The starting design is a 94-residue helical minibinder set against a pyridoxamine 5'-phosphate oxidase family protein from Erysipelotrichaceae. All structures and binding effects described here are computed, and none has been measured.

Target sequence: MEEIAAFFKKTGLFYIATIEDGKPRVRPFGNLMILQGAFFINTGRKKRFYAQIQQNPYVEICAFDKGTWYRVEAKVTEVDDEKIKEQIMEGDPFVKKNYAQQMENLVALRLDEVKAYRCQFNNAQCVYEQKD

Starting design: GEELERLRELVEEYREAVEENPEAYDEPDDEGFSLKIAVLMLLQATDDERLREAIEEAAEEVLENAEAAGEPIDTAEAKLEYLDIAEEKLEEVG

Here is the predicted structure of the unmutated complex.
Amino acid sequence: MEEIAAFFKKTGLFYIATIEDGKPRVRPFGNLMILQGAFFINTGRKKRFYAQIQQNPYVEICAFDKGTWYRVEAKVTEVDDEKIKEQIMEGDPFVKKNYAQQMENLVALRLDEVKAYRCQFNNAQCVYEQKD
Amino acid sequence: GEELERLRELVEEYREAVEENPEAYDEPDDEGFSLKIAVLMLLQATDDERLREAIEEAAEEVLENAEAAGEPIDTAEAKLEYLDIAEEKLEEVG
Repeated sequence: MEEIAAFFKKTGLFYIATIEDGKPRVRPFGNLMILQGAFFINTGRKKRFYAQIQQNPYVEICAFDKGTWYRVEAKVTEVDDEKIKEQIMEGDPFVKKNYAQQMENLVALRLDEVKAYRCQFNNAQCVYEQKD
Repeated sequence: GEELERLRELVEEYREAVEENPEAYDEPDDEGFSLKIAVLMLLQATDDERLREAIEEAAEEVLENAEAAGEPIDTAEAKLEYLDIAEEKLEEVG
């Protein structure tokens, strides 16, 4: 888990793919944390991303740096917990500025059923697999 | 040097894009770019710690200004302010 979080912090940007009505969608994200032993991302309750994962919670995440990329397969689960949201905001001043006065609109998403692959020029290696 | 000039070109390109169509950058739906994403895009253009520090200090200043004024940060106005401050700080490094 720490290896994956460190890589995503190093790249800063990473990209999350979702399904909308059977079609792929993708956009940049900038915040992935380990909280309470699980990976967390966040979004806004009004975002299309949130509407998409409510219909289909399976996502894939990709980050690239200097010839290495990570692919993370996951199912996202909303965690409606003020302490988790406070930890996300404490770890990200942009999230804090956007949501501190409207915390009900901050969505914390735990990654479940995680499979993570470290990929290089000629191979991919599973480096983490979470079983249900 | 060369990385500094590239960063200054990126800042100018981003400024021009926001100015040409500010509605596309004013608190856009999830398909737009937040202020944080703009900062991260500039950070990806350099490994030079002094340049990265300038990019990050500009972001801290905009966050402080917005907090003091009670203003949002994902507006076209905030993104333009960020790009102005980033340009100034990059010039101080060069």

The binder's second helix lies across the target's Leu13, Gly30 and Phe94, with binder Lys36 forming a salt bridge to target Asp92. The third helix and the following loop meet the target's Pro93, Phe94, Lys97 and Asn98, while an acidic binder loop approaches target Arg48.

## Trial 1: Positions 35, 47 and 63

What happens when the binder takes Leu35 to Trp, Asp47 to Arg and Leu63 to Ile? Both leucines rest against target Phe94, Leu63 also meets target Pro93 and Lys97, and Asp47 pairs with target Lys66.

Predicted binding weakens sharply, and no reliable pose emerges. Crowding around Phe94 or repulsion from Lys66 could be responsible, but the mutations cannot be separated.

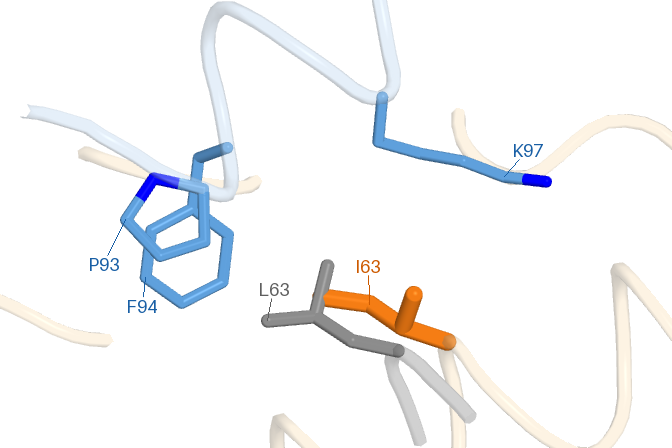
Binder Leu63 to Ile near target Pro93, Phe94 and Lys97, with the old side chain gray, the new one orange and target residues blue. Here and below, any dashes link polar atoms that lie close in one sampled model; a bond that most other predictions lack is treated as absent in the text.

## Trial 2: Positions 63 and 66

Binder Leu63 covers target Pro93, Phe94 and Lys97, while binder Ala66 only grazes that lysine. How do Leu63 to Glu and Ala66 to Met fare?

The pair is predicted to weaken binding greatly, leaving the binder's placement uncertain. Burying a charge against proline and phenylalanine is probably costly, though methionine's bulk may contribute.

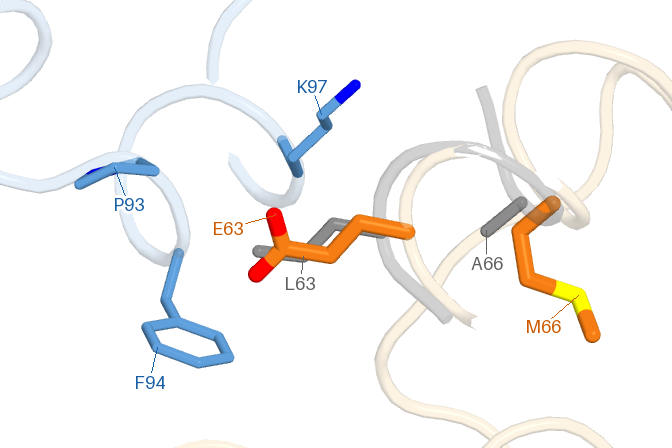
Binder Leu63 to Glu and Ala66 to Met beside target Pro93, Phe94 and Lys97.

## Trial 3: Position 74

Binder Asp74 hydrogen-bonds to target Asn98. What does Asp74 to Thr do?

Predicted binding is essentially unchanged, so the start remains the running best. Threonine only brushes Asn98. Elsewhere, binder Glu27 gains a salt bridge to target Lys47, and binder Asp29 leaves target Arg48. The hydrogen bond may be dispensable, or these shifts may offset its loss.

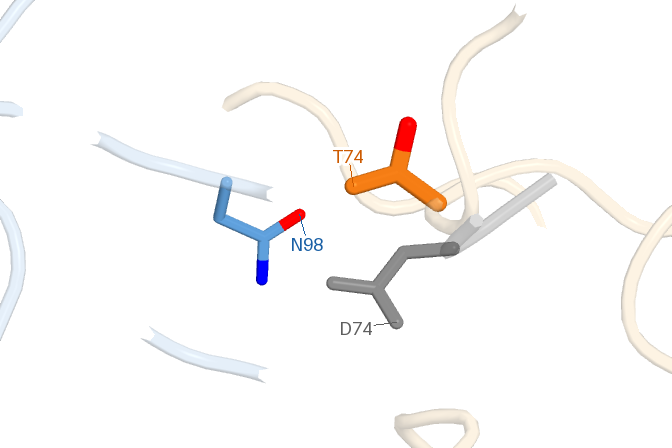
Binder Asp74 to Thr beside target Asn98.

## Trial 4: Position 31

Binder Glu31, in the acidic loop, has no lasting contact with the target. Does Glu31 to Asp, one carbon shorter, matter?

It is predicted to strengthen binding and joins the running best. Asp31 forms a salt bridge with target Arg48, and binder Asp30 settles against target Arg27. The shorter side chain probably holds its charge in a better position.

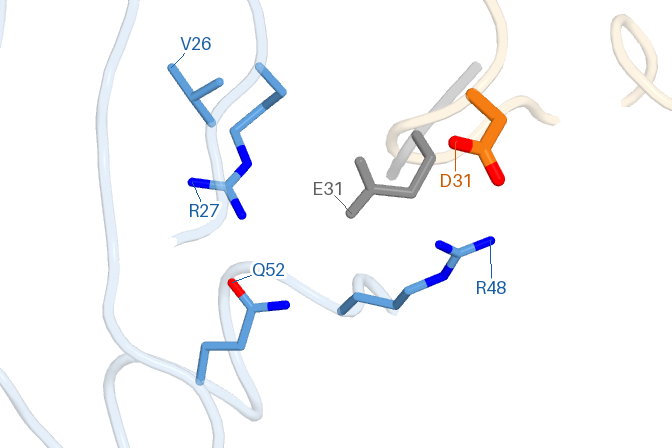
Binder Glu31 to Asp among target Val26, Arg27, Arg48 and Gln52.

## Trial 5: Position 59

Binder Ala59, on the third helix, sits just within reach of target Phe94. What comes of Ala59 to Met?

The prediction is weaker binding. Methionine does lie against the ring, so the added contact does not explain the result. It may crowd a patch that other binder residues already cover.

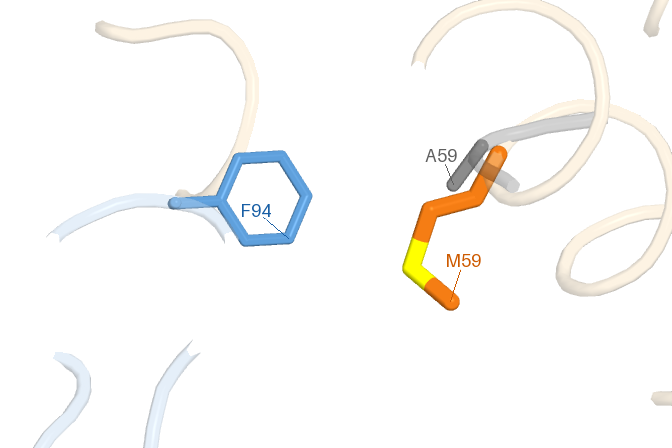
Binder Ala59 to Met beside target Phe94.

## Trial 6: Positions 38 and 70

Binder Ala38 makes no regular target contact, and binder Gly70 skims target Lys97. What follows from Ala38 to Leu with Gly70 to Asp?

Together they are predicted to strengthen binding, and both enter the running best. Neither adds a contact itself, but binder Leu40 meets target Gly30 and binder Glu67 pairs with Lys97, as at the start. Leucine may steady the second helix, or aspartate may complement the nearby positive charge.

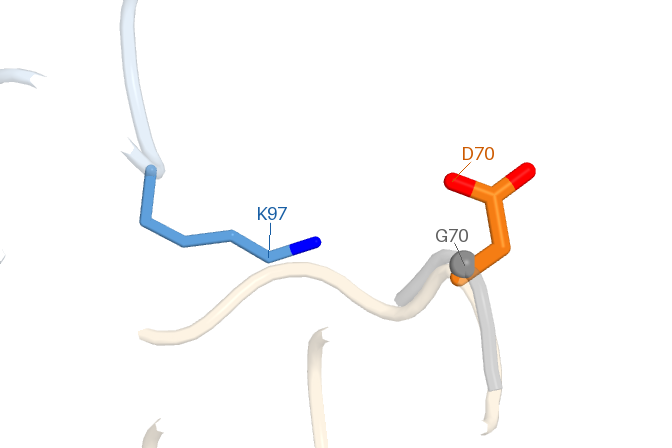
Binder Gly70 to Asp near target Lys97.

## Trial 7: Position 29

In the running best, binder Asp29 lies against target Lys47 and Arg48 and hydrogen-bonds to the arginine's backbone. How does Asp29 to Trp compare?

Binding is predicted to weaken. Trp29 has only a backbone-to-backbone hydrogen bond with Arg48, although binder Asp31 gains contacts with target Phe29, Thr43 and Lys47. A compact acid seems to suit this basic patch better than a large ring.

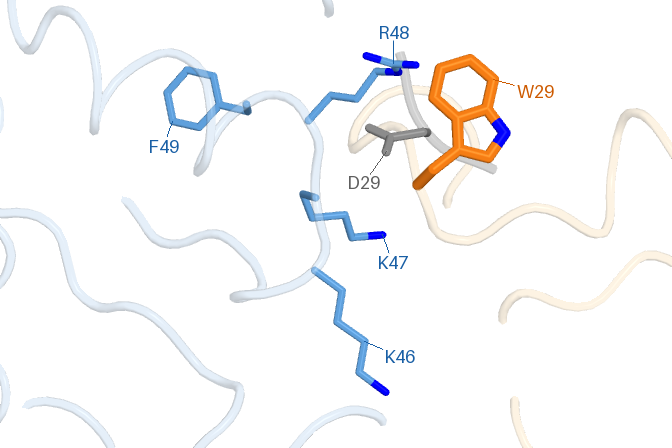
Binder Asp29 to Trp beside target Lys46, Lys47, Arg48 and Phe49.

## Trial 8: Positions 26 and 30

Binder Asp26 has no settled target partner, whereas binder Asp30 pairs with target Arg27. What about Asp26 to Asn with Asp30 to Glu?

These are predicted to weaken binding. Glu30 keeps the salt bridge and reaches target Arg48 and Gln52, but binder Asp29 slips off target Lys47. The longer side chain may displace the loop, or the charge removed at 26 may matter.

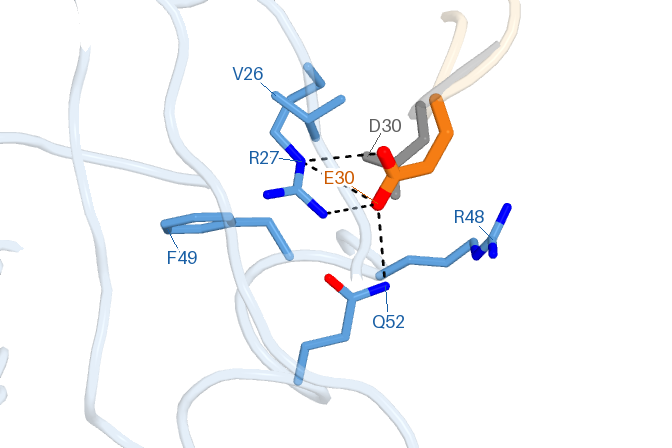
Binder Asp30 to Glu among target Val26, Arg27, Arg48, Phe49 and Gln52.

## Trial 9: Positions 29, 32 and 33

Binder Asp29 holds target Lys47 and Arg48, while binder Gly32 and Phe33 make no consistent target contact. Where do Asp29 to Glu, Gly32 to Ser and Phe33 to Lys lead?

Predicted binding holds about level, and the running best stands. Glu29 has just a backbone hydrogen bond to Arg48, and Ser32 touches target Pro28. Binder Asp31 gains target Arg27, Lys47 and Phe49, while binder Asp30 loses Arg27 and binder Ile37 loses target Leu13. Gains and losses may cancel.

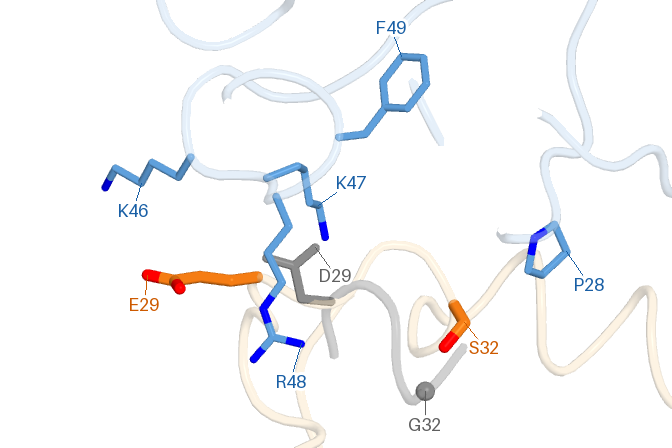
Binder Asp29 to Glu and Gly32 to Ser near target Pro28, Lys46, Lys47, Arg48 and Phe49.

## Trial 10: Positions 29 and 32

What if the binder takes only Asp29 to Glu, beside target Lys47 and Arg48, and Gly32 to Ser, where glycine has no partner?

This pair is predicted to weaken binding. The new residues make the same contacts as in the previous trial, and binder Asp31 pairs with Lys47, but binder Asp30 loses target Arg27 and binder Leu40 loses target Gly30. Lys33 apparently compensated before, though it made no stable target contact.

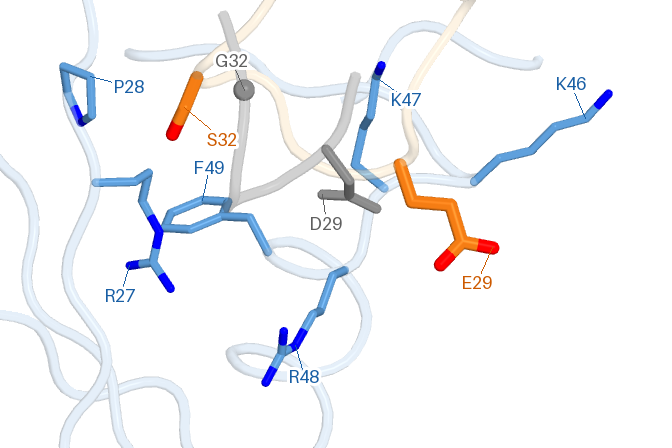
Binder Asp29 to Glu and Gly32 to Ser near target Arg27, Pro28, Lys46, Lys47, Arg48 and Phe49.

## Trial 11: Positions 65, 90 and 94

Binder Asn65 in the third helix, Leu90 in the fourth and the terminal Gly94 all lack persistent target contacts. What is the effect of Asn65 to Arg, Leu90 to Ile and Gly94 to Ala?

The trio is predicted to strengthen binding and is carried into the running best. None engages the target, so contacts offer no explanation. Arginine and alanine favor helices more than the residues they replace, which may steady the fold.

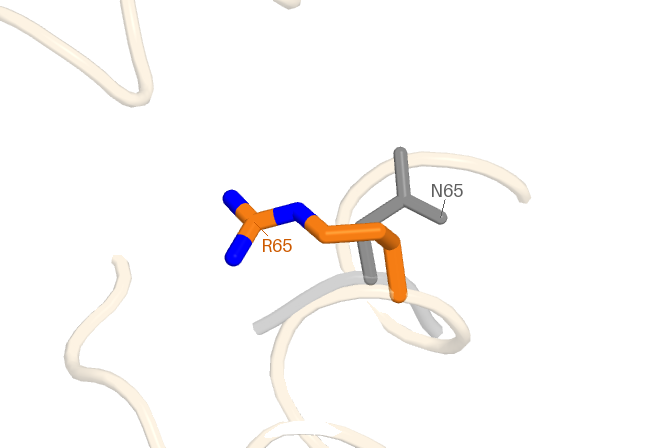
Binder Asn65 to Arg, with no target residue close enough to draw.

## Trial 12: Position 71

Binder Glu71 hydrogen-bonds through its backbone to target Lys97. Does Glu71 to Asp change anything?

Weaker binding is predicted. The backbone bond survives, but binder Asp31 loses its salt bridge to target Arg48. The local contacts do not show why.

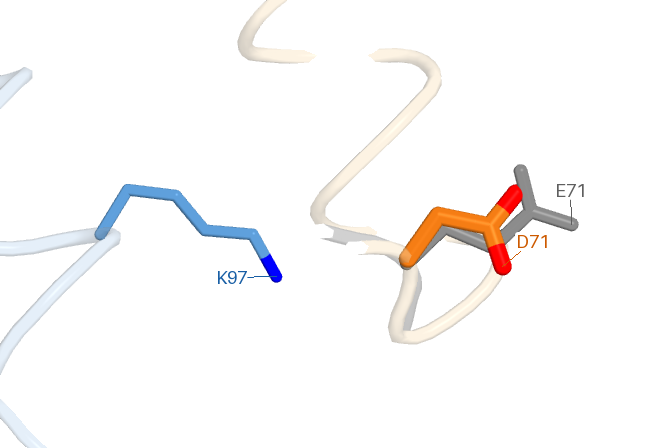
Binder Glu71 to Asp beside target Lys97.

## Trial 13: Positions 29, 71 and 82

Binder Asp29 meets target Lys47 and Arg48, binder Glu71 meets target Lys97, and binder Tyr82 lies outside the interface. How do Asp29 to Glu, Glu71 to Asp and Tyr82 to Phe combine?

They are predicted to weaken binding. Positions 29 and 71 have only backbone bonds, and Phe82 adds no contact. Binder Asp31 shifts toward target Phe29, Thr43 and Lys47, and the salt bridges to target Arg27 and Arg48 disappear. Asp71 alone was unfavorable, so Glu29 need not be the cause.

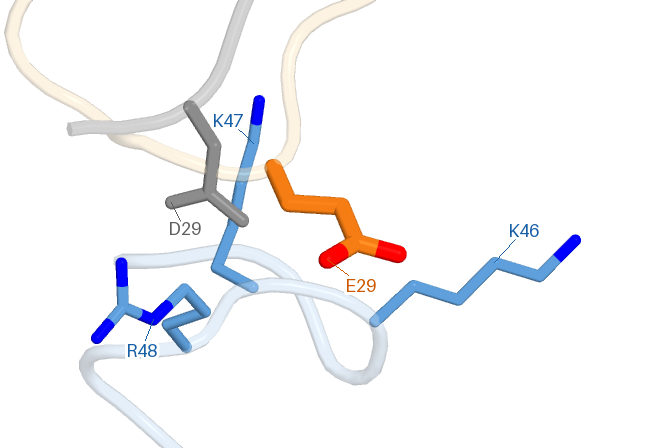
Binder Asp29 to Glu beside target Lys46, Lys47 and Arg48.

## Trial 14: Position 40

Binder Leu40 nestles against target Gly12 and Leu13. What does its isomer do, in Leu40 to Ile?

The mutation is predicted to weaken binding greatly. Isoleucine touches the same residues, while binder Glu67 loses its salt bridge to target Lys97. Branching nearer the backbone may alter how the helix sits, though the contacts hardly explain so large an effect.

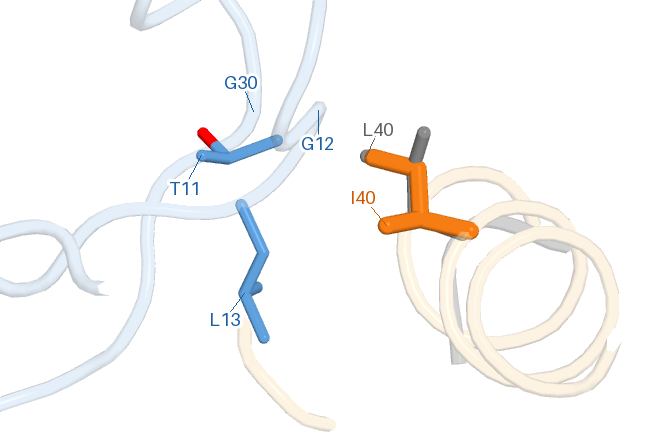
Binder Leu40 to Ile against target Thr11, Gly12, Leu13 and Gly30.

## Trial 15: Positions 44, 71 and 73

Binder Gln44 touches target Leu13, binder Glu71 bonds to target Lys97, and binder Ile73 contacts target Phe94, Lys97 and Asn98. What results from Gln44 to Tyr, Glu71 to Gln and Ile73 to His?

Predicted binding weakens by a wide margin. Tyr44 and Gln71 disengage, His73 keeps Lys97 and Asn98 but loses Phe94, and the acidic loop rearranges. Lost hydrophobic contact is a plausible cause, but no single mutation can be blamed.

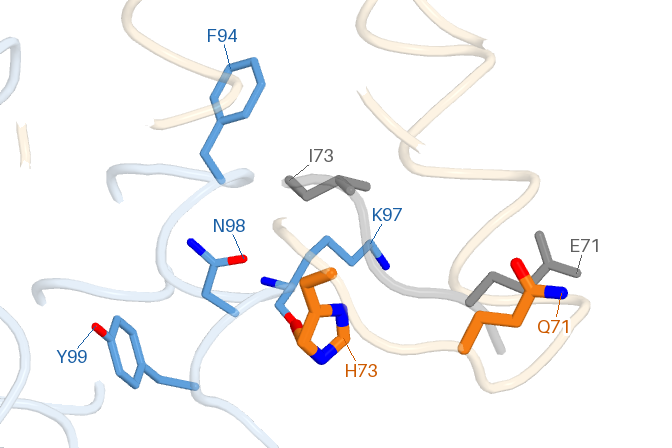
Binder Ile73 to His and Glu71 to Gln near target Phe94, Lys97, Asn98 and Tyr99.

## Trial 16: Position 30

Binder Asp30 leans on target Arg27 and forms a salt bridge with it. What does Asp30 to Glu do alone?

It is predicted to weaken binding. Glu30 trades Arg27 for a salt bridge with target Arg48. Both trials with glutamate here draw it toward Arg48, suggesting that aspartate's shorter reach fits the loop better.

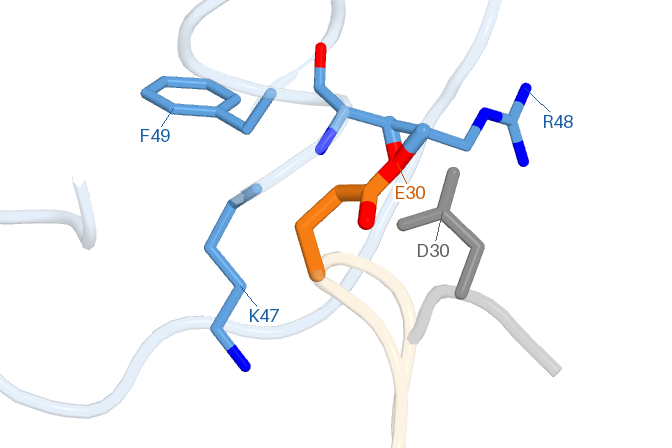
Binder Asp30 to Glu near target Lys47, Arg48 and Phe49, with the old binder laid onto the new pose.

## What the target wants

The overall best comes from trial 11 and carries Glu31 to Asp, Ala38 to Leu, Asn65 to Arg, Gly70 to Asp, Leu90 to Ile and Gly94 to Ala. It is predicted to bind far more strongly than the start, with a confidently modelled interface.

Final design: GEELERLRELVEEYREAVEENPEAYDEPDDDGFSLKILVLMLLQATDDERLREAIEEAAEEVLERAEAADEPIDTAEAKLEYLDIAEEKIEEVA

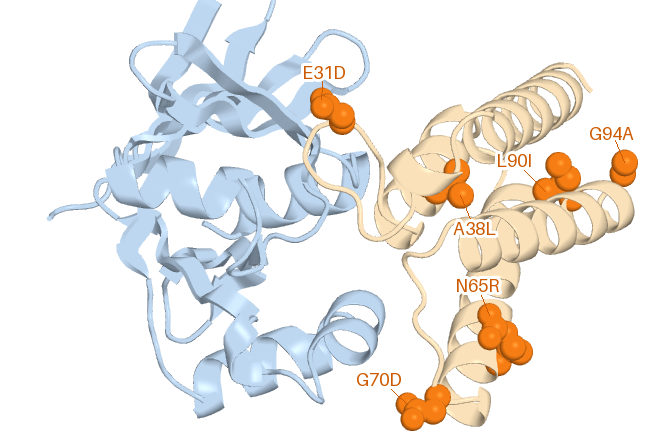
The final complex, with the target pale blue, the binder pale orange and side chains that differ from the start as orange spheres.

The predictions favor a hydrophobic center: binder Leu35, Val39, Leu63 and Ile73 around target Phe94, and binder Ile37 and Leu40 against target Leu13. Binder Lys36, never varied, pairs with target Asp92.

Around that center they favor acids: binder aspartates at 29, 30 and 31 facing target Arg27, Lys47 and Arg48, binder Asp47 facing target Lys66, and binder Glu67 and Glu71 near target Lys97. Binder position 74 tolerates threonine, and changes outside the interface can help.

They disfavor, in the binder, isoleucine at 40, methionine at 59, tryptophan at 29, glutamate at 30 and aspartate at 71. Replacing Leu63 or Ile73 also looks risky, though each was tested only alongside other mutations.